The target is an archaeal NIF system FeS cluster assembly NifU C-terminal domain-containing protein.

Target sequence: MVDKQVILDSVGPVQAILDAHDGIVNVLDTTDGVIMISLEGGCTGCSATPMTAMQIYYSLMKLEEVNDVIFANGELPAYMRSFIDDKLNIEQE

Starting minibinder: SKEFKEAAKEFQKIFNEAFKKYPKMSKKNKKALMKIYDDFSDNMIKVLMEHHKEEKKHGHELSDEEEDKFMKKLMDLMDDSIDKLKKILQ

This is the structural model for those sequences.
Amino acid sequence: MVDKQVILDSVGPVQAILDAHDGIVNVLDTTDGVIMISLEGGCTGCSATPMTAMQIYYSLMKLEEVNDVIFANGELPAYMRSFIDDKLNIEQE
Amino acid sequence: SKEFKEAAKEFQKIFNEAFKKYPKMSKKNKKALMKIYDDFSDNMIKVLMEHHKEEKKHGHELSDEEEDKFMKKLMDLMDDSIDKLKKILQ
């Protein structure tokens, strides 16, 4: 079981960004290293939510104890996830 | 502000276009997109953390002039990224 506090610490800088835009990062579940996240609030017309989801995904997927990250409200489109996946593969070289 | 919301909307649109095209991009353009994303993300985080630090330091909301300064920094970062993205999407 992944410690929820480790998850919150890893996304802390992103949470501060969301606070400036009335947004909140919720860690809904961590069972079996599958981290379920929801993003609440923020500007509906602002581009920050998809980019924020990319940053959260990137930060958490680097943690050894994290097996996957799922965004409950579809905040991370598949094509953006694919971009981050390729970035992670390149950095592991 | 209205200018910020319009800049953010254009920024989101062109970044989404770039991310959708990423798998078919040349190796050179893939590296360029990653650098544009990294630079924007790092710089945006720095500006927002500076804003947070200034509010904490003063213990109250910043003035309208101080808020405008941070908003302009964010808009400049978005505009810079838009310009660079347009070049690789041409």
């Amino acid at each position: 079981m992944v410690d929820k506090q480790v998850i919150l610490d890893s996304v802390g800088p992103v949470q501060a960004i969301l606070d400036a835009h009335d947004g909140i990062v919720n860690v809904l579940d961590t069972t079996d290293g599958v981290i379920m996240i929801s993003l609440e609030g923020g500007c509906t017309g602002c581009s920050a939510t998809p980019m924020t989801a990319m940053q959260i995904y990137y930060s958490l997927m680097k943690l050894e104890e994290v097996n996957d990250v799922i965004f409950a409200n579809g905040e991370l489109p598949a094509y953006m996830r694919s971009f981050i996946d390729d970035k992670l593969n390149i950095e592991q070289e | 502000s209205k200018e910020f919301k319009e800049a953010a909307k254009e920024f989101q649109k062109i970044f989404n276009e770039a991310f959708k095209k990423y798998p078919k991009m040349s190796k050179k353009n893939k590296k360029a997109l990653m650098k544009i994303y990294d630079d924007f993300s790092d710089n945006m985080i720095k500006v927002l953390m500076e804003h947070h630090k200034e509010e904490k330091k003063h213990g109250h909301e910043l003035s309208d002039e101080e808020e405008d300064k941070f908003m302009k920094k964010l808009m400049d970062l978005m505009d810079d990224s838009i310009d660079k993205l347009k070049k690789i999407l041409q």

All structures, and all verdicts on binding, are computed rather than measured.

## Trial 1: Positions 8, 19 and 48

Changing the binder's alanine 8 to leucine, phenylalanine 19 to isoleucine and leucine 48 to tryptophan leaves predicted affinity about level. In a shifted pose, Ile19 loses the target's Met51 and Met54, while Leu8 reaches target Ile17 and Trp48 hydrogen-bonds to the backbone of target Gly12. Gains and losses may cancel. The starting design remains the parent, the best design so far, on which each trial builds.

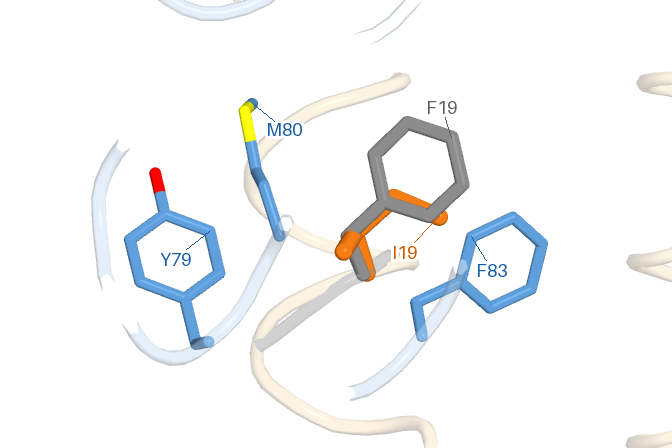
Phenylalanine 19 (gray) to isoleucine (orange), with target Tyr79, Met80 and Phe83 (blue) and the old binder overlaid on the new pose. Here and below, any dashes link polar atoms that lie close in one sampled model; the text counts only contacts that most of the models share.

## Trial 2: Positions 22 and 33

Tyrosine 22 to serine with leucine 33 to glycine is predicted to weaken binding greatly. In the parent, both residues rest against target Phe83, and Tyr22 hydrogen-bonds to target Asp86. The variant cannot be placed reliably, but the smaller residues probably uncover Phe83, and glycine may loosen the second helix.

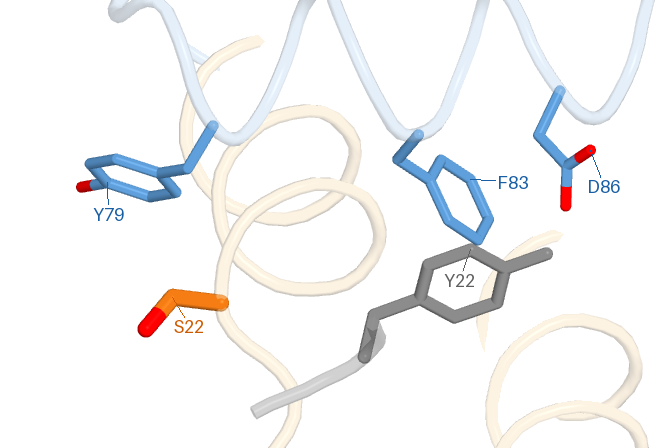
Tyrosine 22 to serine, overlaid on the parent's pose, with target Tyr79, Phe83 and Asp86.

## Trial 3: Positions 20 and 45

With lysine 20 to aspartate and isoleucine 45 to tyrosine, computed binding goes down. Lys20 lies against target Tyr79, which the shorter aspartate only grazes. Tyr45 gains contact with target Pro13, so an added contact does not guarantee a better design. Either replacement could be responsible, and neither is kept.

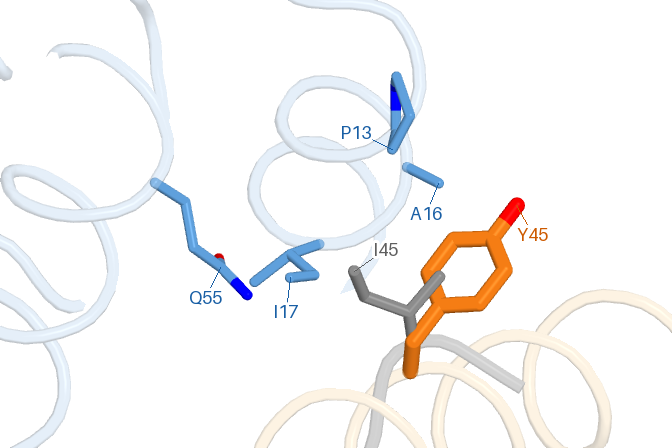
Isoleucine 45 to tyrosine, with target Pro13, Ala16, Ile17 and Gln55.

## Trial 4: Positions 19 and 37

Phenylalanine 19 to glycine plus tyrosine 37 to tryptophan scores below the parent. Glycine gives up nearly all of the ring's contact with target Met51, Met54, Tyr79, Met80 and Phe83. Trp37 loses target Met51 but reaches Tyr58 and Lys87. The larger ring probably cannot make up for the hydrophobic gap at position 19.

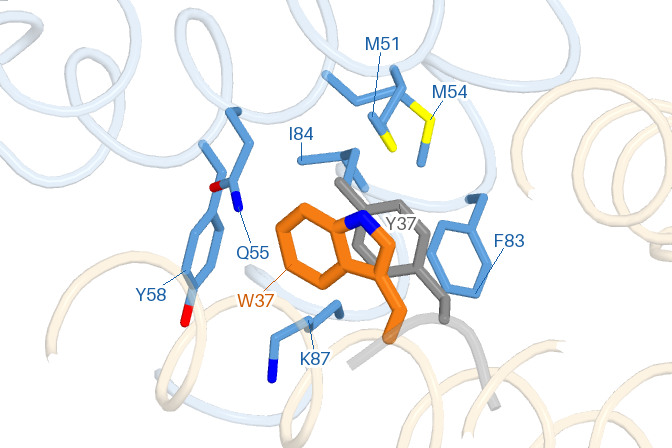
Tyrosine 37 to tryptophan, with target Met51, Met54, Tyr58, Phe83 and Lys87.

## Trial 5: Positions 9 and 20

Computed binding holds steady with lysine 9 to arginine and lysine 20 to serine, so the parent stays. Position 9 has no lasting target contact either way. Ser20 only brushes target Tyr79, while binder Met49 gains contact with target Pro13. The packing of Lys20 seems dispensable.

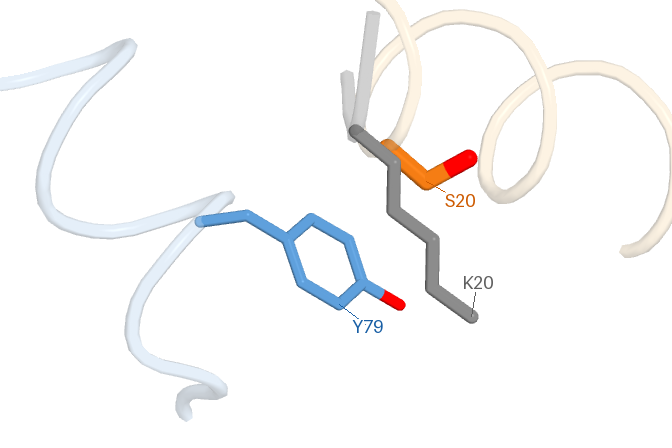
Lysine 20 to serine, with target Tyr79.

## Trial 6: Positions 34 and 51

Methionine 34 to isoleucine with histidine 51 to arginine is predicted to improve binding, and this variant becomes the parent. Met34 touches target Phe83, Asp86, Lys87 and Ile90, whereas the shorter, branched isoleucine keeps only Phe83. Neither residue at position 51 engages the target consistently here. The contacts do not explain the gain.

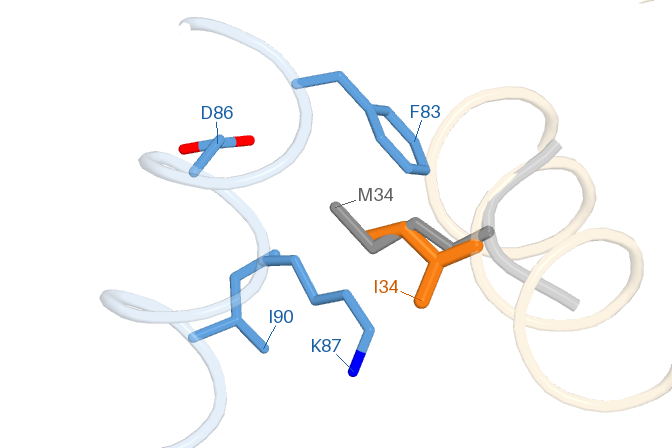
Methionine 34 to isoleucine, with target Phe83, Asp86, Lys87 and Ile90.

## Trial 7: Positions 16 and 44

After asparagine 16 to aspartate and methionine 44 to glutamate, predicted affinity increases. Both old residues only skim the target. Asp16 now lies against target Tyr79 and hydrogen-bonds to it, while Glu44 rests on target Ile17 and hydrogen-bonds to Gln55. Carboxylates are good acceptors for a tyrosine hydroxyl or a glutamine amide, so either may contribute. Both replacements pass into the new parent.

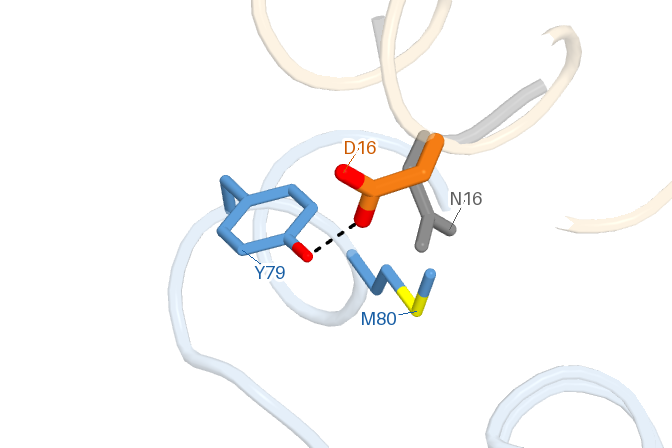
Asparagine 16 to aspartate, with target Tyr79 and Met80.

## Trial 8: Positions 11, 22 and 40

Together, phenylalanine 11 to lysine, tyrosine 22 to asparagine and phenylalanine 40 to leucine score far below the parent. No dependable pose emerges. In the parent, Phe11 covers target Met51 and Phe40 grazes it, so lysine may bring charge to a nonpolar patch. Asparagine also lacks the ring that Tyr22 sets against target Phe83.

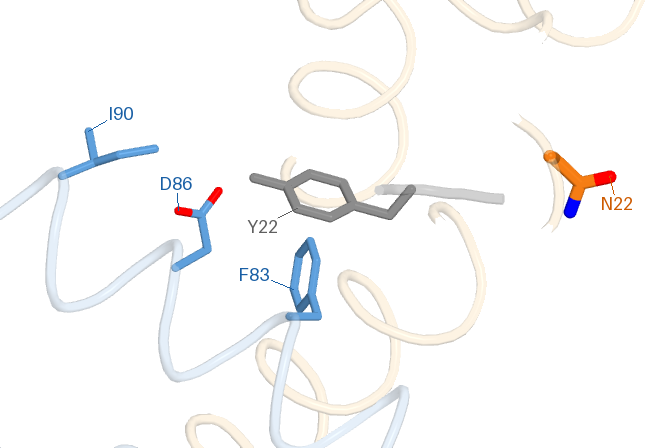
Tyrosine 22 to asparagine, overlaid on the parent's pose, with target Phe83, Asp86 and Ile90.

## Trial 9: Positions 19, 22 and 41

Phenylalanine 19 to tryptophan, tyrosine 22 to methionine and serine 41 to histidine are predicted to impair binding severely. The new contacts are uncertain. Tryptophan may crowd the site between target Met54, Tyr79, Met80 and Phe83, methionine cannot donate a hydrogen bond to target Asp86, and histidine may disrupt the one from Ser41 to target Gln55.

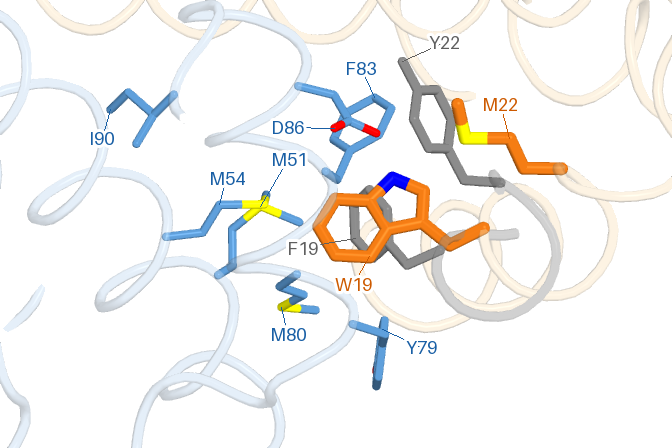
Phenylalanine 19 to tryptophan and tyrosine 22 to methionine, with target Met54, Tyr79, Met80, Phe83 and Asp86.

## Trial 10: Positions 48, 49 and 76

With leucine 48 to alanine, methionine 49 to glutamine and aspartate 76 to lysine, computed binding goes up, making this the parent. Ala48 keeps leucine's contacts with target Ala16 and Ile17, position 49 still skims target Pro13 and Ala16, and position 76 has no stable contact. A small, helix-favoring alanine may sit more easily against the target helix, but the contacts reveal no clear cause.

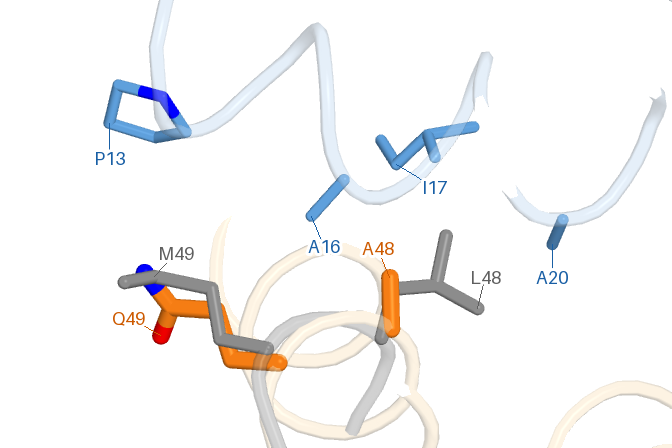
Leucine 48 to alanine and methionine 49 to glutamine, with target Pro13, Ala16, Ile17 and Ala20.

## Trial 11: Positions 5 and 27

Lysine 5 to methionine with lysine 27 to arginine scores about level with the parent and is not kept. Neither position holds a target contact before or after, which fits the lack of effect.

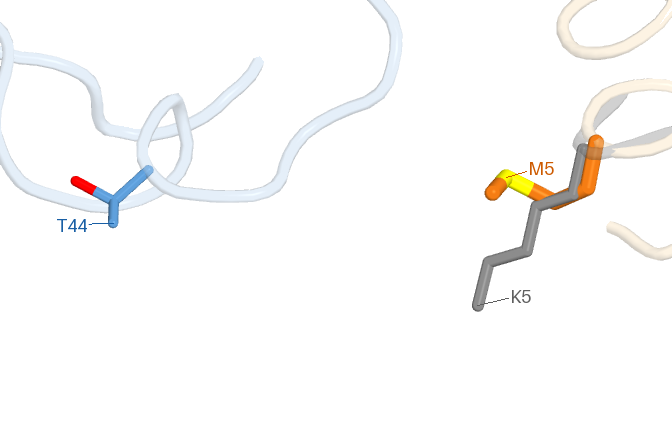
Lysine 5 to methionine, with target Thr44.

## Trial 12: Positions 37 and 72

Tyrosine 37 to phenylalanine and lysine 72 to asparagine leave predicted affinity essentially unchanged, and the parent stands. Like tyrosine, Phe37 meets target Met51, Met54, Phe83, Ile84 and Lys87, suggesting that the ring matters more than its hydroxyl. Position 72, in the third helix, makes no lasting contact.

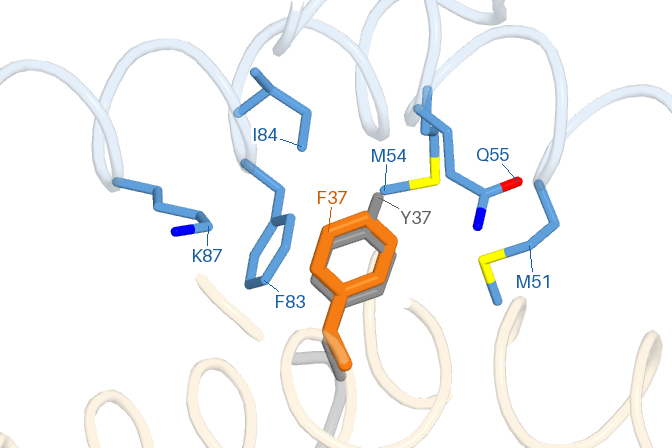
Tyrosine 37 to phenylalanine, with target Met51, Met54, Phe83, Ile84 and Lys87.

## Trial 13: Positions 37 and 61

Pairing tyrosine 37 to phenylalanine with glutamate 61 to histidine also preserves computed binding. The ring keeps the same partners, and loop position 61 has none. As in the previous trial, binder Ser41 gains packing against target Gln55, without evident benefit. The parent keeps Tyr37.

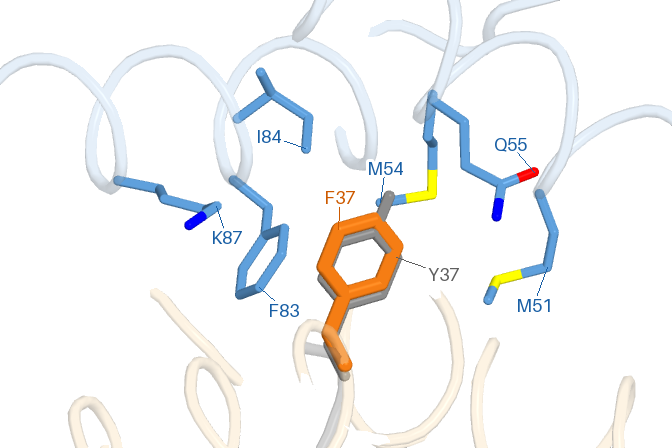
Tyrosine 37 to phenylalanine, with target Met51, Met54, Gln55 and Phe83.

## Trial 14: Positions 20, 22 and 44

With lysine 20 to phenylalanine, tyrosine 22 to glutamate and glutamate 44 to methionine, predicted affinity decreases sharply. The pose is unresolved, so whether Phe20 still meets target Tyr79 is unknown. Glu22 could repel target Asp86, tyrosine's hydrogen-bond partner, and Met44 would forfeit the bond to target Gln55.

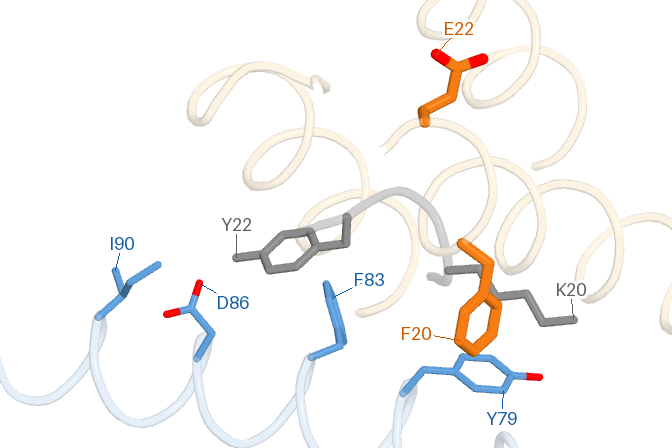
Lysine 20 to phenylalanine and tyrosine 22 to glutamate, overlaid on the parent's pose, with target Tyr79, Phe83 and Asp86.

## Trial 15: Positions 44 and 51

Glutamate 44 to serine with arginine 51 to valine is predicted to weaken binding. Serine scarcely reaches target Ile17 and Gln55, and the hydrogen bond disappears. Arg51 leans on target Ala20 in this parent, a contact valine loses. Side-chain length may matter at both positions.

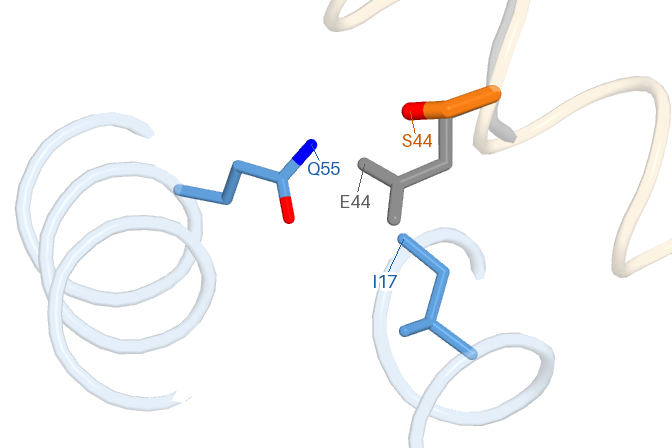
Glutamate 44 to serine, with target Ile17 and Gln55.

## Trial 16: Positions 22 and 37

Tyrosine 22 to asparagine plus tyrosine 37 to methionine sends computed binding far down. No trustworthy pose results. Both parent rings touch target Phe83, and a short amide and a flexible chain probably cannot reproduce their broad, flat surfaces.

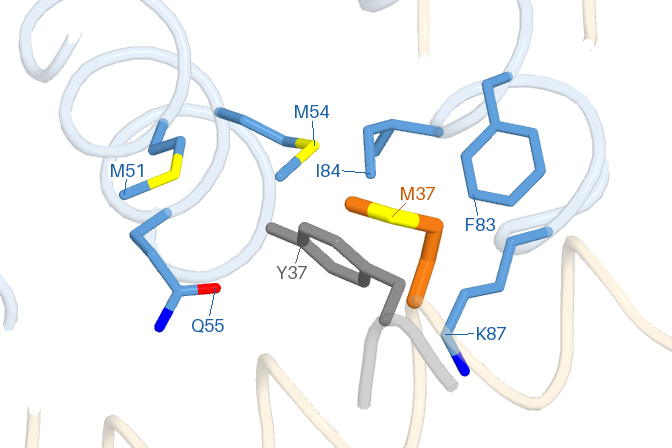
Tyrosine 37 to methionine, with target Met51, Met54, Phe83 and Ile84.

## Trial 17: Positions 19 and 22

Phenylalanine 19 to tyrosine with tyrosine 22 to leucine scores far below the parent. The variant's placement is uncertain. Tyr19 may push a hydroxyl among target Met54, Met80 and Phe83, while Leu22, though hydrophobic, cannot hydrogen-bond to target Asp86.

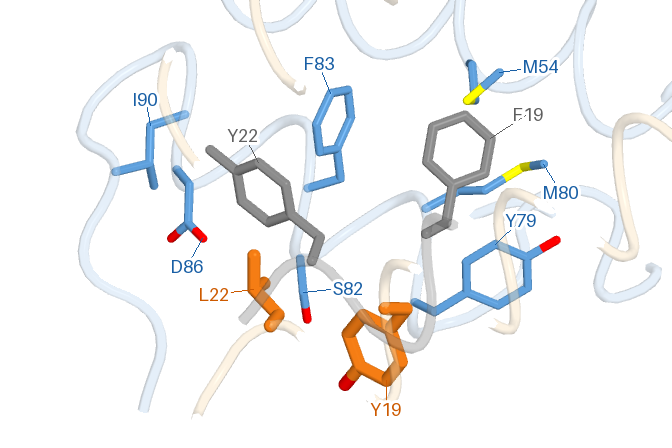
Phenylalanine 19 to tyrosine and tyrosine 22 to leucine, with target Met54, Tyr79, Met80, Phe83 and Asp86.

## What the target wants

The best design comes from trial 10 and is predicted to bind far more strongly than the start. It carries Asp16, Ile34, Glu44, Ala48, Gln49, Arg51 and Lys76.

Final sequence: SKEFKEAAKEFQKIFDEAFKKYPKMSKKNKKALIKIYDDFSDNEIKVAQERHKEEKKHGHELSDEEEDKFMKKLMKLMDDSIDKLKKILQ

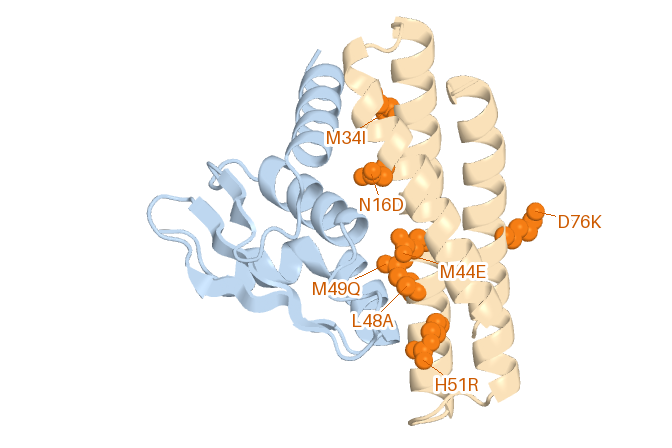
The final complex, with the target pale blue, the binder pale orange and replaced side chains as orange spheres.

The predictions favor aromatic binder residues over the target's hydrophobic patch around Met51, Met54 and Phe83: phenylalanine at 11, 15 and 19, and tyrosine or phenylalanine at 37. They also favor keeping Tyr22, which both covers target Phe83 and hydrogen-bonds to Asp86. Every variant lacking it scores far lower, although it is never replaced alone.

Around this core, the favored design pairs Asp16 with target Tyr79, Ser41 and Glu44 with target Gln55, and Asp38 with target Lys87. Alanine suffices at 48, and the long Arg51 reaches target Ala20. The gains come in groups, so no single replacement can take the credit.

The predictions argue against stripping the core rings, putting charge in their place, or shortening positions 44 and 51 together.